# Substitutions in an antibody Fv designed against a VRR-NUC domain-containing protein

The starting design is an antibody Fv that sits against a largely helical surface of its target, a VRR-NUC domain-containing protein from unclassified Spirochaetota. All structures and binding effects described here are computed rather than measured.

Target: MTPEGKVKKRVKDLLSEYGADMYSHWPVINGMGAPSLDMIGCFKGRFIAVETKAGTKTFTERQKITAERIMSAGGKVILVNDVSGFDDLKEWLESVNSQGNEKHSPPSKESK

Starting design: VH: QVQLLESGAVLARPGTSVKISCKASGFTLSSYSMHWVKQRPGQGLEWIGGNIQIFDKIMYDPKFQGRVTITADTSTSTVFMELSSLRSEDTAVYYCARERHSSLYYWGQGTLVTVSS VL: DIQMTQSPSSLSASVGDRVTITCKASQDIYGELSWYQQKPEKAPKSLIYYAKSLADGVPSRFSGSGSGTDYTLTISSLQPEDFATYYCLQNNAYPLTFGGGTKVEIK

This is the structural model for those sequences.
Amino acid sequence: MTPEGKVKKRVKDLLSEYGADMYSHWPVINGMGAPSLDMIGCFKGRFIAVETKAGTKTFTERQKITAERIMSAGGKVILVNDVSGFDDLKEWLESVNSQGNEKHSPPSKESK
Amino acid sequence: QVQLLESGAVLARPGTSVKISCKASGFTLSSYSMHWVKQRPGQGLEWIGGNIQIFDKIMYDPKFQGRVTITADTSTSTVFMELSSLRSEDTAVYYCARERHSSLYYWGQGTLVTVSS
Amino acid sequence: DIQMTQSPSSLSASVGDRVTITCKASQDIYGELSWYQQKPEKAPKSLIYYAKSLADGVPSRFSGSGSGTDYTLTISSLQPEDFATYYCLQNNAYPLTFGGGTKVEIK
Repeated sequence: MTPEGKVKKRVKDLLSEYGADMYSHWPVINGMGAPSLDMIGCFKGRFIAVETKAGTKTFTERQKITAERIMSAGGKVILVNDVSGFDDLKEWLESVNSQGNEKHSPPSKESK
Repeated sequence: QVQLLESGAVLARPGTSVKISCKASGFTLSSYSMHWVKQRPGQGLEWIGGNIQIFDKIMYDPKFQGRVTITADTSTSTVFMELSSLRSEDTAVYYCARERHSSLYYWGQGTLVTVSS
Repeated sequence: DIQMTQSPSSLSASVGDRVTITCKASQDIYGELSWYQQKPEKAPKSLIYYAKSLADGVPSRFSGSGSGTDYTLTISSLQPEDFATYYCLQNNAYPLTFGGGTKVEIK
């Protein structure tokens, strides 16, 4: 297993703990050359994108542009490598999971 | 152990510039976002700007755009903030902070800048 | 820019009281909200991150709640060392923006 593949497995294992509440997709680049992040998903109404890298590597220049666009649109972006990011992903998932107890309906006005 | 040590207090005249530093230890500077925050005497907290790690980009609050320059020196593990064309309203404490969990989790002790005529 | 409206601006309470402080964002910030405590002549101290998670070393009498645009910091039983000014901060969009602060005074 490649070094980056080990990071991906760690992330996949973590996401799997949330069952059906975590919709995840690991896109394959479609040949049009569009930049992508390793994983995109939806967790309890929140868009999440996760990039995995080996060692201390970070986003490529193309990925920085993609990440900025996702965040500007209201999505969450987390980079996970061997030295940082995994704990932040774990804590973010726990935080969003506890918010789901409020029965928030994604992209709809809450009746109050 | 994460520590942020800021440079000492500064007394400056209007129209001059000041450059303050924040020396980081206990982590690799380039792996985390570093921020600067202003607090005028008796007032609240204002975000000035930061070196945003995931974008490798310096971002500023528009209120400070054009007068503030944030830089970093990874070889000395130090971030800097330079404020030009000083005015009396620039008298404040300036904090550096390191991001963790989308929060300003670790703080420097603050640098008092006093601008007096 | 996301406006953070923090209330009240100040309050007085007795030791043992339950204290609540609110922050309202001008748009959804998706739980990207943190709380800070600042005592006179000191740097802010992190209390809560991701709206609800307790920072290291913070007593369990502090808690955070809320989602969307409305967030609350609660001190379940106020202690003498809790007199301070409290701030919220959103980090969902740049520029980062703080609430105006809440000064908590102990009677």

Numbering is sequential along each chain rather than by an antibody convention. Binder residues are prefixed VH or VL.

In CDR-H2, VH I54 rests on target F59 and VH F55 on target A67, E68 and M71, while VH D56 and VH K57 form salt bridges with target K64 and E68, respectively. CDR-H3 hydrogen-bonds to target D88 and K76. CDR-L1 meets target R46 and K76, and CDR-L2, with the adjacent VL Y49, lies along the target helix running from D88 to Q99.

1. VH F55D replaces the CDR-H2 phenylalanine that lies against target A67, E68 and M71. Its predicted effect is to reduce binding sharply. The variant cannot be placed on the target with confidence. Aspartate probably fails to cover the nonpolar patch and brings a negative charge close to target E68.

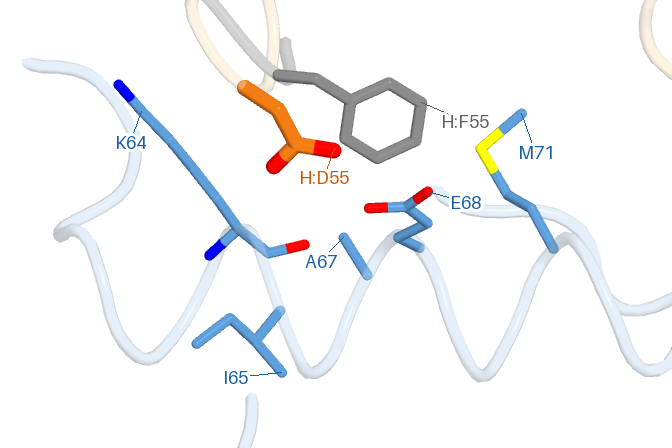
VH F55D laid onto the earlier design's pose, with the old side chain gray, the new one orange and target K64, I65, A67, E68 and M71 blue. In every panel, a dashed line is a polar contact in that particular model; the text goes by what most predictions agree on, which may be fewer bonds.

2. VH K57L changes the CDR-H2 lysine that pairs with target E68. In models of the complex, the variant binds less favorably than the starting design. No reliable pose emerges, but leucine cannot form the salt bridge, which is the likely cost.

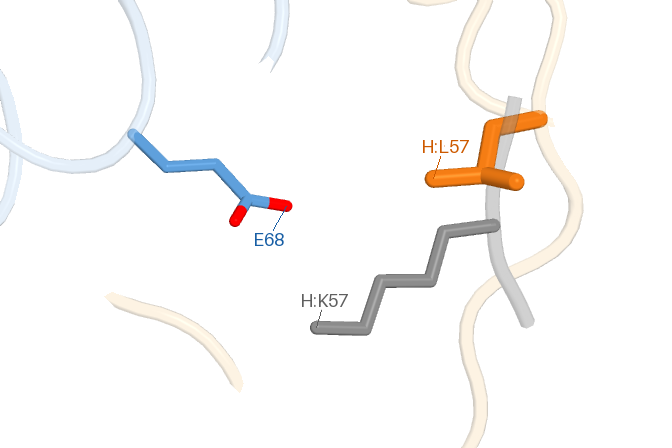
VH K57L beside target E68.

3. VL Y49P alters a framework tyrosine that lies against target E91 and hydrogen-bonds to it. With proline, the binder is expected to bind far less tightly than the starting design. Its placement is uncertain. Proline offers neither the aromatic surface nor the hydroxyl, and it may also distort the backbone leading into CDR-L2.

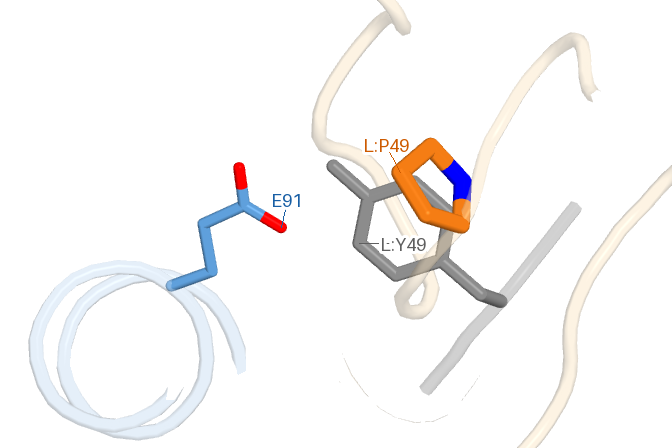
VL Y49P with target E91.

4. VH Y32E changes a CDR-H1 tyrosine that only grazes target V83 and S84. The variant is predicted to be a weaker binder than the starting design. It has no well-defined pose, and such marginal contacts do not explain the loss. An added negative charge may be unwelcome near this acidic stretch of the target.

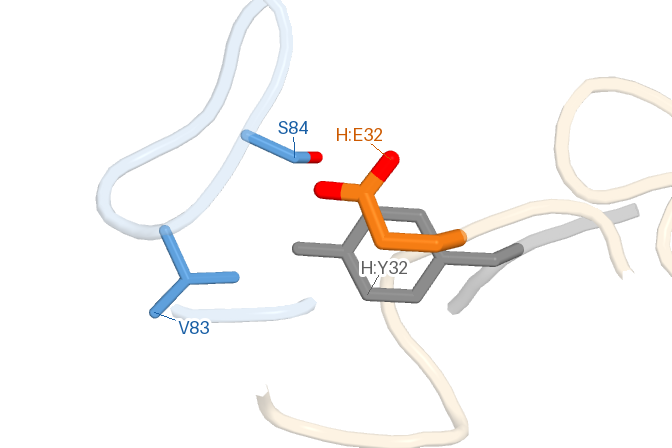
VH Y32E near target V83 and S84.

5. VH I54W and VL S53T are made together. The CDR-H2 isoleucine rests on target F59, and the CDR-L2 serine scarcely reaches target E91 and S95. Carrying both, the binder is computed to bind much worse than the starting design. The new contacts cannot be assigned reliably. Tryptophan may be too bulky for the space beside target F59, although neither substitution is tested alone.

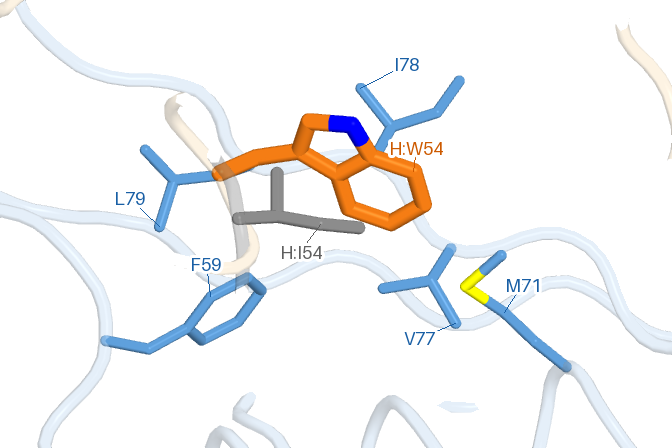
VH I54W among target F59, M71, V77, I78 and L79.

6. VL Y30W replaces a CDR-L1 tyrosine that meets target R46 through packing and a backbone hydrogen bond. What the substitution does, as modelled, is strengthen binding, and the variant becomes the best design so far. Tryptophan gives up that hydrogen bond but spreads over target G45, R46 and H104, while VL N92 in CDR-L3 gains a hydrogen bond to target R46. The broader ring probably covers this surface better and may help position the arginine.

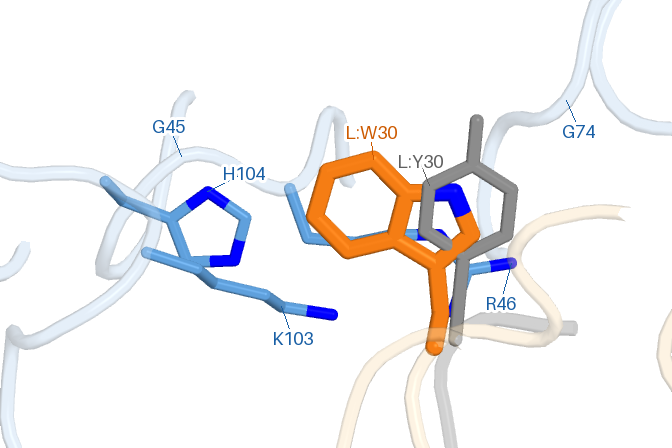
VL Y30W with target G45, R46, G74, K103 and H104.

7. VH F55L puts leucine in place of the ring that contacts target A67, E68 and M71. In the modelled complex, the variant binds more favorably than the best design so far, and it is carried forward with VL W30. Leucine touches the same residues, while VL K52 loses its packing against target Q99. These contacts do not account for the gain, but a smaller, branched hydrophobic side chain may fit the helix more comfortably.

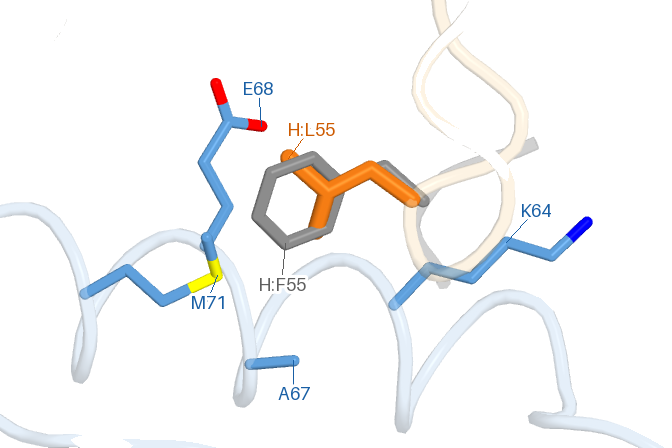
VH F55L against target K64, A67, E68 and M71.

8. VL W30D exchanges the tryptophan covering target G45, R46 and H104 for aspartate. The binder is expected to bind much less tightly than the best design so far. No dependable pose is found. Aspartate could in principle pair with target R46, but any such attraction seems a poor replacement for broad aromatic packing.

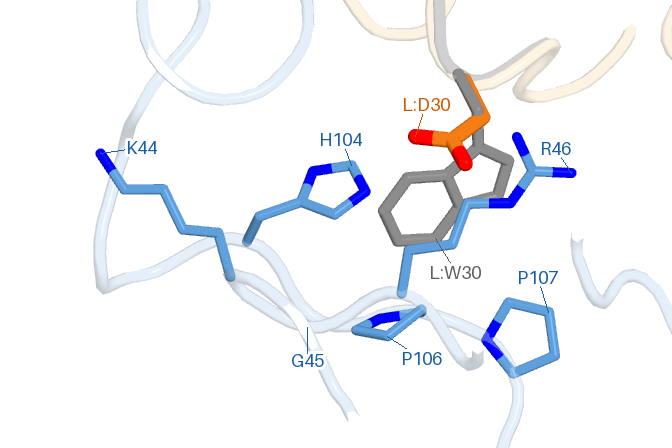
VL W30D laid onto the earlier design's pose, with target K44, G45, R46, H104, P106 and P107.

9. VL Y50G changes a CDR-L2 tyrosine that hydrogen-bonds to target K76 and D88, makes a backbone hydrogen bond with target S95, and nestles against target D88, E91, W92 and S95. The variant is a far weaker predicted binder than the best design so far. Glycine retains only a glancing contact with target S95. VH H101 leaves target D88 and hydrogen-bonds to target E91 instead, and VL E32 no longer packs against target K76. The tyrosine thus appears to support its neighbors' contacts as well as making its own.

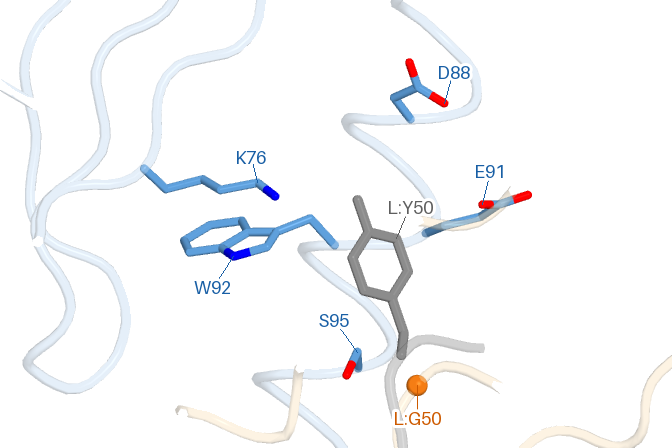
VL Y50G with target K76, D88, E91, W92 and S95.

10. VH D56Y replaces a CDR-H2 aspartate that packs against target K64 and forms a salt bridge with it, while lying near the like-charged target E61. Carrying tyrosine, the binder is predicted to bind far worse than the best design so far. The ring still touches target K64, but the salt bridge is gone, as is the hydrogen bond from VL Y50 to target K76. The charge pair apparently outweighs any repulsion from target E61.

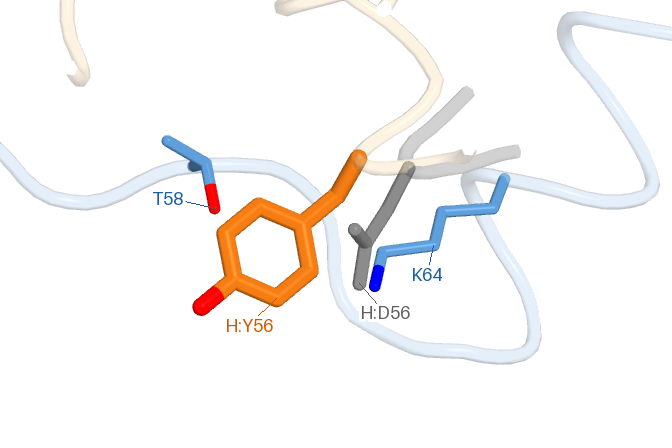
VH D56Y beside target T58 and K64.

11. VH L55R and VL W30D place charges at the leucine on target A67, E68 and M71 and at the tryptophan on target G45, R46 and H104. Their computed effect is to weaken binding greatly relative to the best design so far. The binding geometry is unresolved. Arginine may suit the nonpolar patch poorly, but VL W30D alone already causes a large predicted loss, so the arginine's share is unknown.

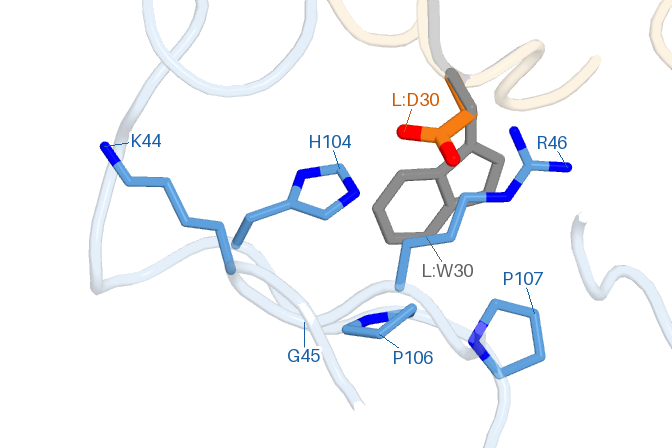
VL W30D in this variant, laid onto the earlier design's pose, with target K44, G45, R46, H104, P106 and P107.

12. VL W30G removes the side chain lying over target G45, R46 and H104. In models of the complex, the variant binds less favorably than the best design so far. Glycine only brushes target R46 and Q99. Target R46 loses its salt bridge with VL E32 and its hydrogen bond with VL N92, pairing instead with VL D28, and VH H101 gains contact with target D87. These rearrangements may partly offset the missing ring, which could be why glycine costs less than aspartate.

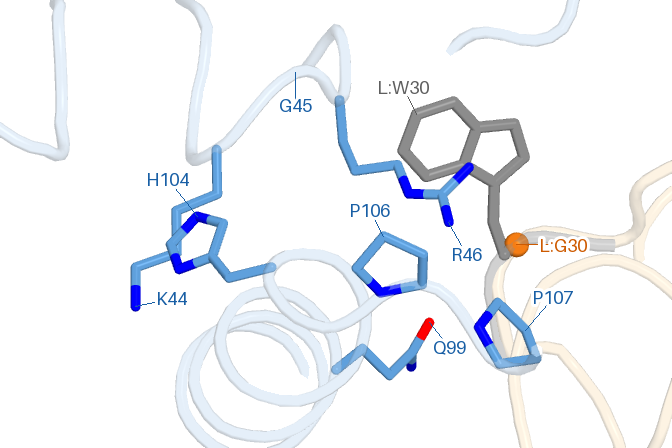
VL W30G with target K44, G45, R46, Q99, H104, P106 and P107.

13. VH I54M is combined with the reversion VL W30Y. In the best design so far, the isoleucine contacts target F59, M71, V77 and I78, and the tryptophan target G45, R46 and H104. With both substitutions, the binder is expected to bind less tightly. Methionine keeps all the isoleucine's partners except target I78. Tyrosine rests on target G74 and regains the backbone hydrogen bond with target R46, but VL N92 loses its bond to that arginine. VH Y32 also settles against target S84. Given variant 6, the reversion could explain the loss, leaving methionine's effect uncertain.

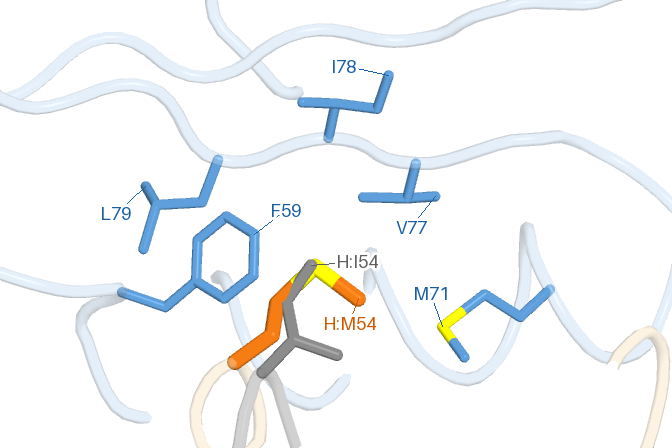
VH I54M among target F59, M71, V77, I78 and L79.

14. VH L55Q swaps the leucine on target A67, E68 and M71 for a polar residue of similar size. The variant is modelled as a much weaker binder than the best design so far. Glutamine keeps only the contact with target M71. Elsewhere, VH H101 stops packing against target D88, and VL Y50 loses its hydrogen bond to target K76. Together with variant 1, this suggests that the position needs hydrophobic character, and that being smaller than phenylalanine is not enough.

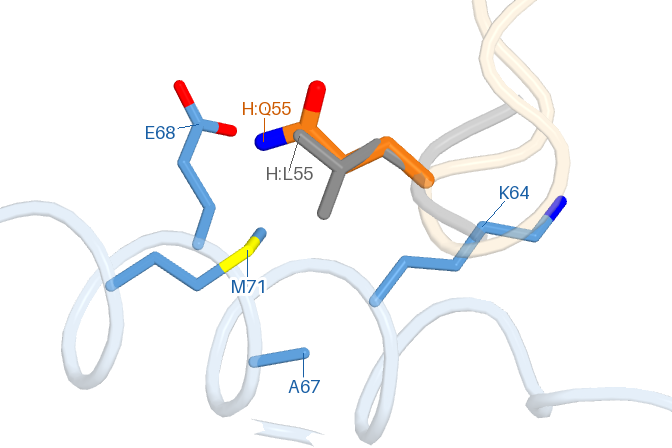
VH L55Q with target K64, A67, E68 and M71.

15. VL K52N and VL S53R alter adjacent CDR-L2 residues. The lysine packs against and hydrogen-bonds to target S98, while the serine hardly reaches target E91. Carrying both, the binder is predicted to bind better than the best design so far, and both are kept. Asparagine hydrogen-bonds to target S98 and to the backbone of target S95, against which it also packs. Arginine forms salt bridges with target E91 and E94 and lies along target E94 and S95. VL E32 gains packing against target R46, and VL Y50 against target K76. Charge complementarity with the acidic helix is a plausible reason, although neither substitution can be credited separately.

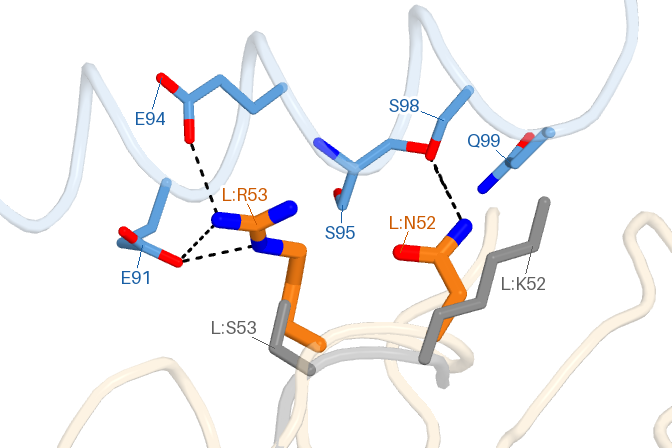
VL K52N and VL S53R with target E91, E94, S95, S98 and Q99.

The best design overall carries VH F55L, VL Y30W, VL K52N and VL S53R. It is predicted to bind far better than the starting design, and its interface is modelled with confidence.

Final design: VH: QVQLLESGAVLARPGTSVKISCKASGFTLSSYSMHWVKQRPGQGLEWIGGNIQILDKIMYDPKFQGRVTITADTSTSTVFMELSSLRSEDTAVYYCARERHSSLYYWGQGTLVTVSS VL: DIQMTQSPSSLSASVGDRVTITCKASQDIWGELSWYQQKPEKAPKSLIYYANRLADGVPSRFSGSGSGTDYTLTISSLQPEDFATYYCLQNNAYPLTFGGGTKVEIK

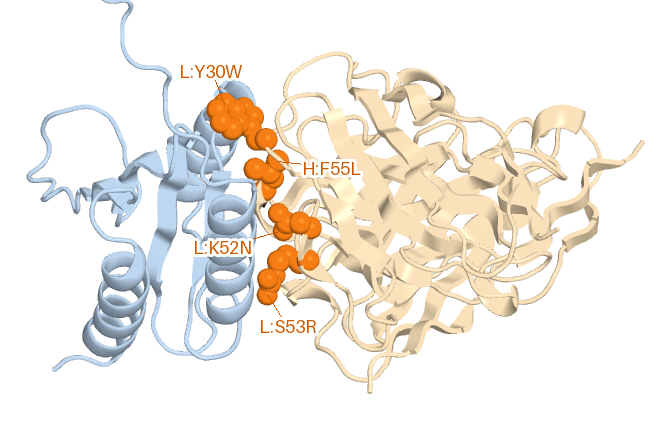
The whole final complex, with the target pale blue, the binder pale orange and the side chains that differ from the start as orange spheres.

In VH, the predictions favor medium-sized hydrophobic side chains over target F59, M71 and V77, supplied by VH I54 and VH L55, with the evidence clearer for the leucine. Beside them they favor matched charges, VH D56 against target K64 and VH K57 against target E68. In VL, they favor a broad aromatic ring, VL W30, over target G45 and R46, and the tyrosines VL Y49 and VL Y50 for packing and hydrogen bonding around target E91. Farther along that helix, they favor the polar VL N52 together with the positive VL R53. VH H101, VH S102, VL E32 and VL N92 add polar contacts but are not varied.

The changes to avoid, on these predictions, are polar or acidic residues at VH position 55, aspartate or glycine at VL position 30, loss of either CDR-H2 salt bridge, proline in place of VL Y49, glycine in place of VL Y50, and glutamate at VH position 32.